The target is an acylphosphatase from Bacillota, a small enzyme that hydrolyzes acyl phosphates. The site is a patch where a helix lies beside a beta strand, and the binder is a 124-residue nanobody.

Target sequence: MMERYLIKVLGRVQGVGFRYFAQSLAGTYSITGTVKNCEDATVRIEAQGEEKNLNKFLAEIRKGNRFVKVEDIVAKKIPTADNEKSFKIVY

Starting nanobody: QVQLVESGGGLVQAGGSLRLSCAASGNTSLSYYMAWFRRAPGKEREFVAAIDWLVGSTYYTDSVKGRFTISRDHAKNTVSLQMNSLRPEDTAVYYCARIRYGRNPTRPENADYWGQGTRVTVSA

Backbone model:
């Protein structure tokens, strides 16, 4: 079942390559959507995919990497988009 | 403010089953564990089971493995504990707790929120 989430990621997540990290993971787990730095130092993600893949995507996001340190993830289910084919970095 | 409310406790004969439920309200995070702890009369609170809310990974104390199953329902914002093959030693007040991710969920001092508890009595 395809689902879509509006996600806010908190932590050391701006200026550390997070958006490219998210885009790479989205490719791995067949997630479409967007990722954007917000003025409040958080990162906003819209992520769409199969429920199992969304869970794996979010688990890897939470894990972070050497430079990305995720402190929390807040999420809300939102309506799916039709015919979305990519995961884009938005400015 | 997060509130946790347990239900499903009661009196049951040994070998029987009960299902406990914990409803959470006021919660917006996805990055935490939900856990069950229990306290028998005259004893300290002990870990029973935990689930990573985001990924669904589960953890159990040895004495309940194979008998108890923790599960979550994202739509209802609940966590449940299915308790099968109950023994008199399982008699306790059962508490639902929430633990921030990154802390050990088996330690009661790491819980940020507690429910009021639900009593389970298993008769011989």

All structures and outcomes here are computed by a structural model, so they are plausible predictions that no measurement has confirmed. Numbering is sequential along each chain and follows no antibody scheme.

The target's helix presents Asn55, Leu58, Ala59 and Arg62, and its strand presents Asp72, Ile73, Val74 and Ala75. The nanobody's first binding loop, CDR1, follows the strand, while CDR2 and CDR3 face the helix. Each round mutates the running best nanobody, beginning with the starting design.

Q: In CDR2, Leu54 rests against the target's Leu58 and Arg62. What happens on changing leucine 54 to isoleucine?

A: Predicted affinity is about the same, and the starting design stays. Ile54 keeps both contacts and adds target Ala59, but this exchange of equally sized hydrophobic side chains seems to matter little here.

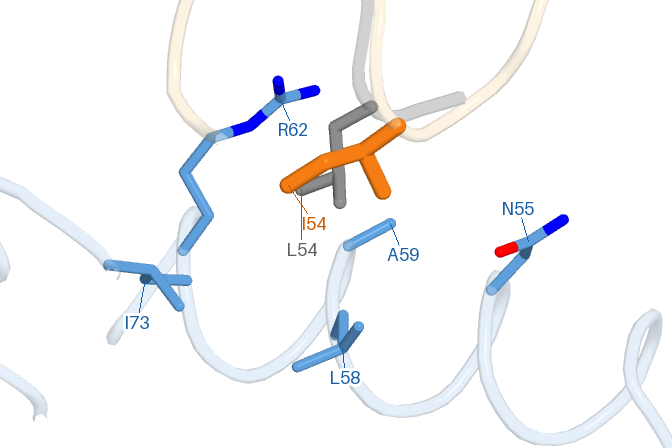
Leucine 54 to isoleucine, with the old side chain in gray, the new one in orange, and target residues including Leu58, Ala59 and Arg62 in blue. Dashes in these pictures mark polar contacts in a single prediction; the text follows the consensus of the predictions, so the two can differ.

Q: Binder Leu30 makes a backbone hydrogen bond with target Ile73 and touches target Ala75, while binder Val55 meets target Ala59. What follows from combining leucine 30 to phenylalanine with valine 55 to tyrosine?

A: The pair is expected to hurt and is dropped. The nanobody can no longer be placed reliably on the target. One or both aromatic rings may be too bulky, but this round cannot separate them.

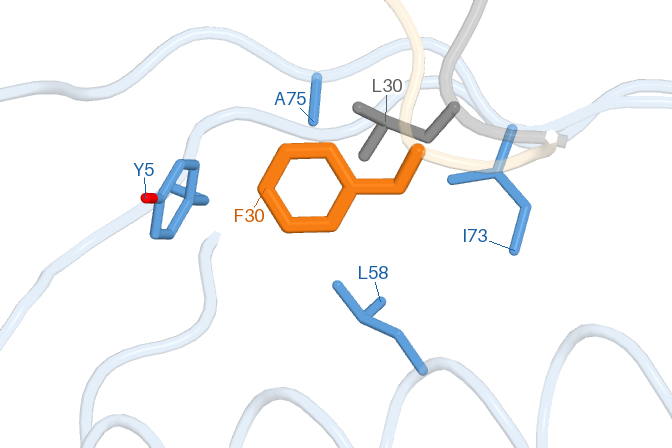
Leucine 30 to phenylalanine, near target Tyr5, Leu58, Ile73 and Ala75.

Q: How does leucine 30 to phenylalanine fare alone, at the same CDR1 position beside target Ile73 and Ala75?

A: It is expected to make little difference and is not kept. Phe30 retains leucine's backbone bond and its contact with target Ala75. The previous loss therefore probably involves binder Tyr55, alone or together with Phe30.

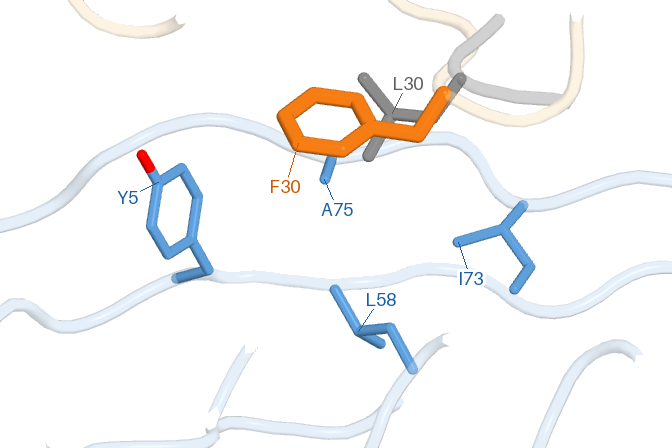
Leucine 30 to phenylalanine as a single mutation, with target Tyr5, Leu58, Ile73 and Ala75.

Q: Leu30 still bonds to the backbone of target Ile73 and leans on target Ala75. What about leucine 30 to isoleucine?

A: Predicted affinity increases greatly, and this becomes the running best. Ile30 keeps both interactions and also nestles against target Ile73. Isoleucine branches closer to the backbone than leucine does, which probably puts nonpolar surface where the strand can meet it.

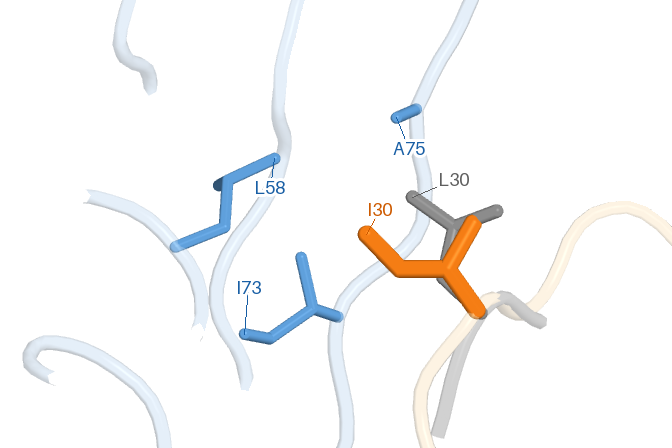
Leucine 30 to isoleucine, beside target Leu58, Ile73 and Ala75.

Q: Tyr32 in CDR1 only grazes target Arg62, and binder Leu54 now touches target Leu58, Ala59 and Arg62. What is the effect of tyrosine 32 to histidine together with leucine 54 to isoleucine?

A: This variant is expected to be a stronger binder, and both mutations carry forward. His32 has no consistent target contact, while Ile54 keeps all three and adds target Asn55. Wider coverage of the helix may contribute, but Ile54 alone is neutral in the starting design, so neither mutation can take sole credit.

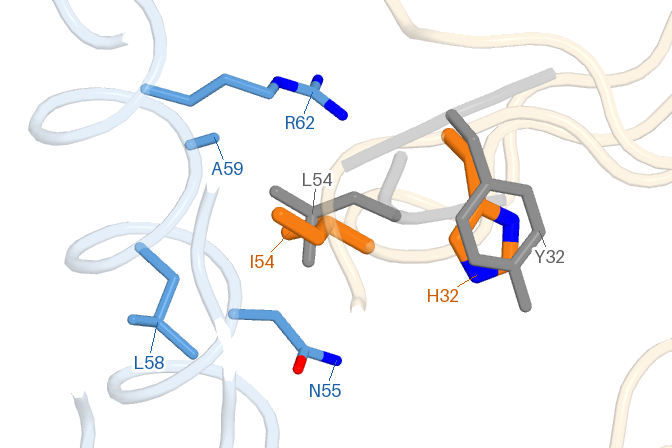
Tyrosine 32 to histidine and leucine 54 to isoleucine, with target Asn55, Leu58, Ala59 and Arg62.

Q: Ser31 in CDR1 lies against target Asp72 and Ile73. What does serine 31 to glutamine do?

A: It is expected to hurt badly, so serine stays. The model finds no dependable arrangement of the complex. A longer side chain may not fit where the loop runs so close to the strand.

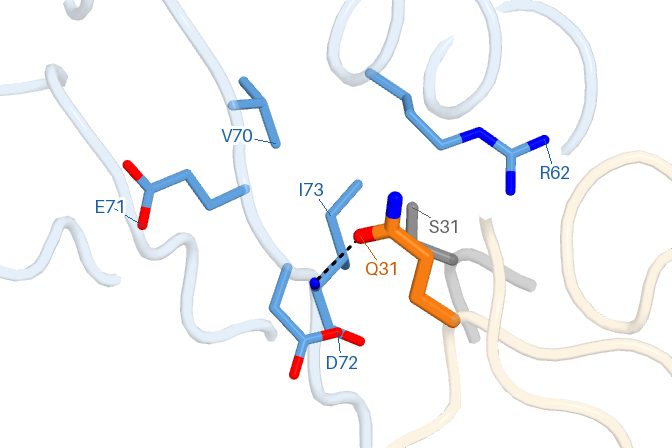
Serine 31 to glutamine, among target Arg62, Val70, Glu71, Asp72 and Ile73.

Q: Tyr101 in CDR3 sits against target Arg62. How does the design respond to tyrosine 101 to phenylalanine, which removes the hydroxyl?

A: Predicted affinity decreases, and tyrosine is retained. Phe101 still meets the arginine, so the contacts do not explain the loss. The hydroxyl may suit the polar surroundings of that charged residue.

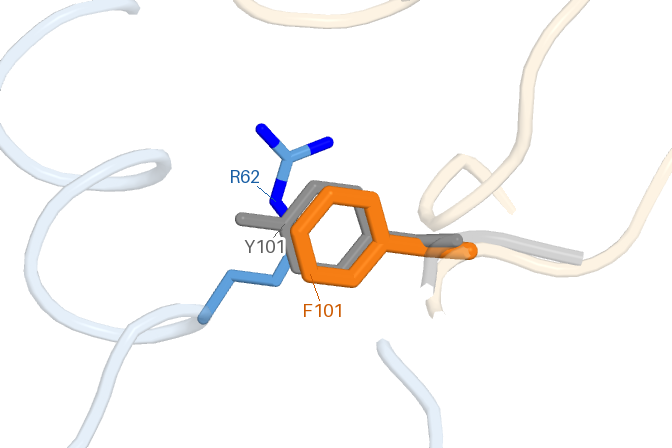
Tyrosine 101 to phenylalanine, next to target Arg62.

Q: With binder Ser31 against target Asp72 and Ile73, what comes of serine 31 to asparagine?

A: The result is expected to be a weaker binder and is set aside. Asn31 touches target Arg62 in place of the strand, and binder Ile54 loses target Asn55. The extra bulk may shift the nanobody enough to disturb a second loop.

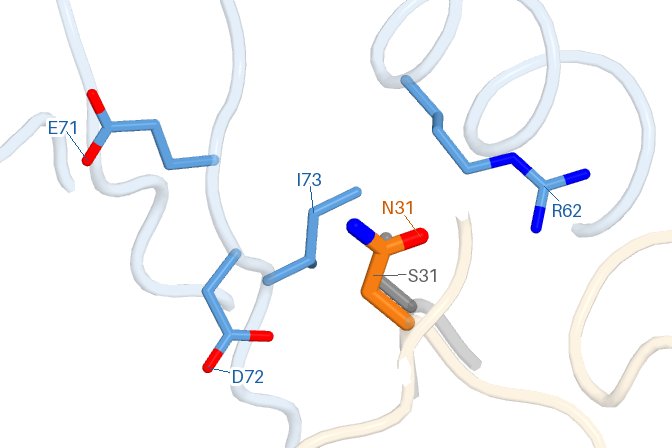
Serine 31 to asparagine, with target Arg62, Glu71, Asp72 and Ile73.

Q: Val55 in CDR2 now only brushes target Ala59 and Arg62. What happens with valine 55 to threonine?

A: The mutation is expected to help and joins the running best. Thr55 makes the same faint contacts, which leaves the gain unexplained. Threonine keeps valine's shape while replacing a methyl with a hydroxyl, possibly a better match for the edge of the interface.

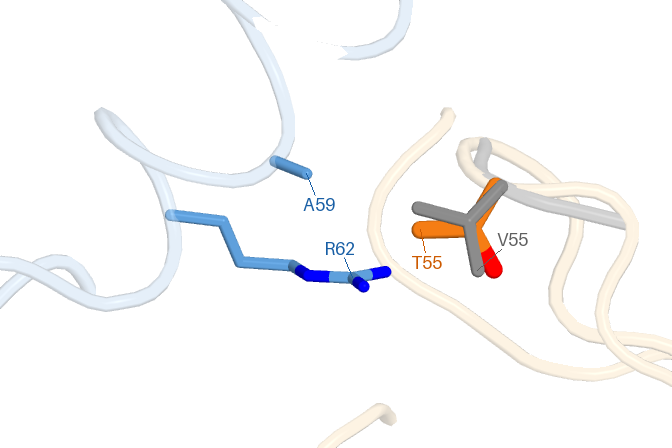
Valine 55 to threonine, near target Ala59 and Arg62.

Q: In CDR2, Asp52 forms a salt bridge with target Arg62, and Ile54 covers target Asn55, Leu58, Ala59 and Arg62. What results from aspartate 52 to glycine plus isoleucine 54 to leucine?

A: Predicted affinity decreases sharply, and neither is kept. The nanobody's placement becomes uncertain. Glycine cannot pair with arginine's positive charge, which is a likely cause, although that mutation is not tested alone.

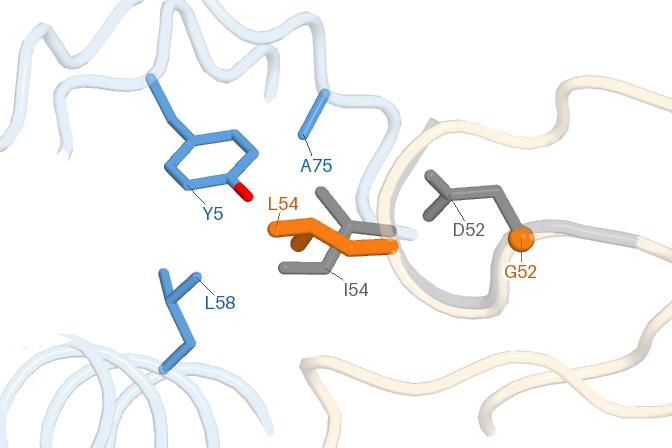
Aspartate 52 to glycine and isoleucine 54 to leucine, with the old binder overlaid on the new pose near target Tyr5, Leu58 and Ala75.

Q: Thr28 in CDR1 shares a backbone hydrogen bond with target Ala75, and binder Ile54 spans the same four helix residues. How do threonine 28 to isoleucine and isoleucine 54 to leucine fare together?

A: This is expected to be a much weaker binder, so the running best stands. Ile28 keeps the backbone bond and adds contact with target Val74. However, Leu54 misses target Asn55, and binder Ile30 loses a contact it now has with target Leu58. Looser packing on the helix may be responsible, and either mutation could contribute.

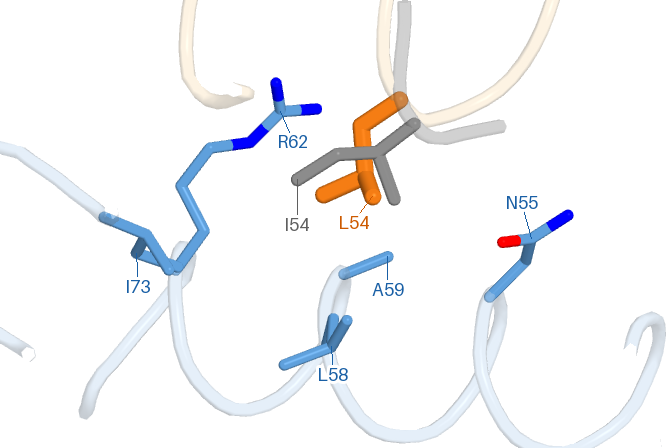
Isoleucine 54 to leucine, facing target Asn55, Leu58, Ala59 and Arg62.

Q: Ser29 in CDR1 forms a hydrogen bond to target Asp72. What is the outcome of serine 29 to tyrosine?

A: It is expected to hurt considerably and is discarded. Tyr29 lies against target Asp72 and Val74, but the hydrogen bond is gone. Its hydroxyl probably sits too far from the backbone to replace serine's, and the added contact apparently does not compensate.

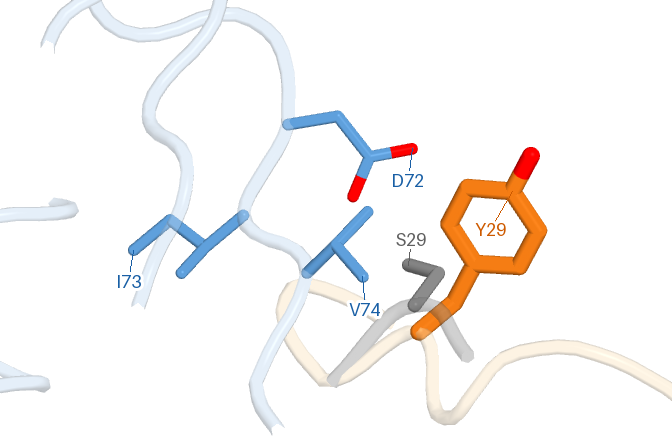
Serine 29 to tyrosine, along target Asp72, Ile73 and Val74.

Q: In the running best, Ser31 contacts target Asp72. What if its side chain is removed, by serine 31 to glycine?

A: Predicted affinity decreases steeply, and serine remains. Gly31 only skims target Arg62, Asp72 and Ile73, and it may make the loop more flexible. Together with the two larger replacements, this suggests that serine is about the size this space accepts.

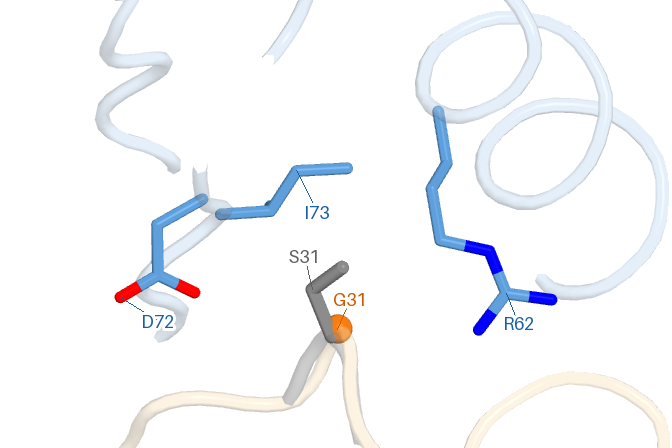
Serine 31 to glycine, near target Arg62, Asp72 and Ile73.

Q: Binder Tyr101 rests on the positively charged target Arg62. What does tyrosine 101 to glutamate bring?

A: A much weaker binder is expected, and the mutation is dropped. No reliable binding arrangement emerges. Glutamate could in principle pair with arginine, but the charge apparently cannot replace tyrosine's broad ring, perhaps because binder Asp52 already supplies one.

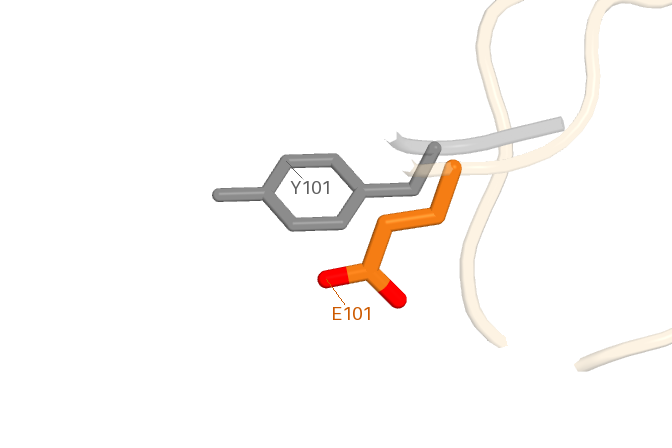
Tyrosine 101 to glutamate, with the old binder overlaid on the new pose and no target residue near enough to draw.

Q: Binder Ile30 touches target Leu58, Ile73 and Ala75, besides making its backbone bond. What does isoleucine 30 to leucine do in this background?

A: Predicted affinity decreases, so isoleucine stays. Leu30 preserves the backbone bond, but its packing shrinks to target Ala75 alone. This supports the inference that isoleucine's shape lets it reach both helix and strand.

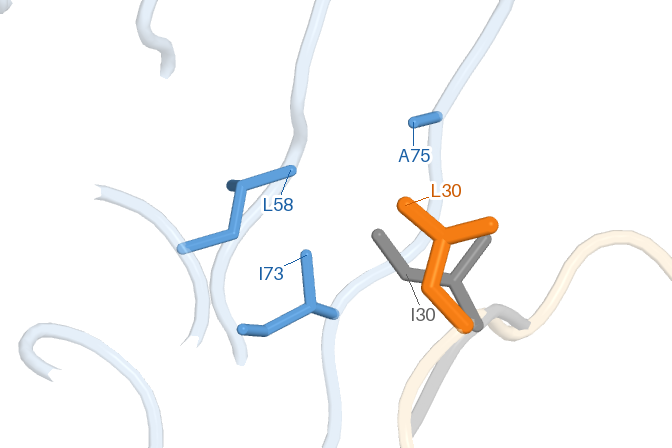
Isoleucine 30 to leucine, with target Leu58, Ile73 and Ala75.

Q: Binder Ile30 meets target Leu58, Ile73 and Ala75, and binder Tyr101 meets target Arg62. What follows from isoleucine 30 to methionine with tyrosine 101 to glutamine?

A: Together they are expected to hurt greatly, and neither carries forward. Met30 keeps the strand interactions but loses target Leu58. Gln101 still touches target Arg62 and gains a hydrogen bond to it. That bond apparently cannot offset the lost helix contact, the lost ring, or both.

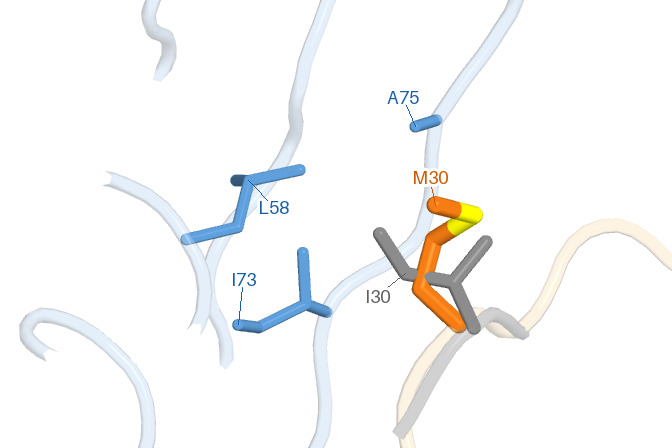
Isoleucine 30 to methionine, beside target Leu58, Ile73 and Ala75.

The best design overall carries leucine 30 to isoleucine, tyrosine 32 to histidine, leucine 54 to isoleucine and valine 55 to threonine. It is expected to be a much stronger binder than the start, and its interface is modelled with confidence.

Final nanobody: QVQLVESGGGLVQAGGSLRLSCAASGNTSISHYMAWFRRAPGKEREFVAAIDWITGSTYYTDSVKGRFTISRDHAKNTVSLQMNSLRPEDTAVYYCARIRYGRNPTRPENADYWGQGTRVTVSA

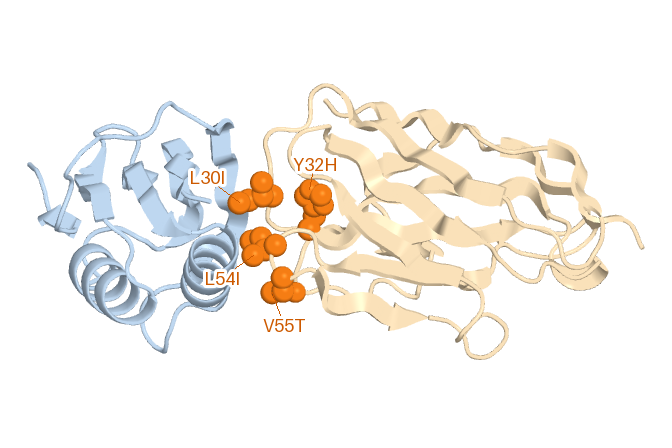
The whole final complex, with the target in pale blue, the binder in pale orange and the side chains that differ from the start as orange spheres.

Along the target's strand, the predictions favor a closely fitted CDR1, with backbone hydrogen bonds from binder Thr28 to target Ala75 and from binder Ile30 to target Ile73. Isoleucine at position 30 gives the clearest single gain and outperforms leucine in two backgrounds. On either side of it, the predictions favor small, polar serines at 29 and 31, both engaging target Asp72.

On the helix, they favor surrounding target Arg62 with the binder's acidic Asp52, hydrophobic Ile54 and aromatic Tyr101, hydroxyl included, with a small polar threonine nearby at 55. The support for Asp52, Ile54 and His32 comes from paired mutations and is less certain.

The predictions disfavor tyrosine at binder position 29, enlarging or removing the side chain at 31, replacing Tyr101, and probably adding bulk at 55 or losing the salt bridge. A new contact is no guarantee of higher predicted affinity, especially when an existing hydrogen bond or hydrophobic contact is lost along with it.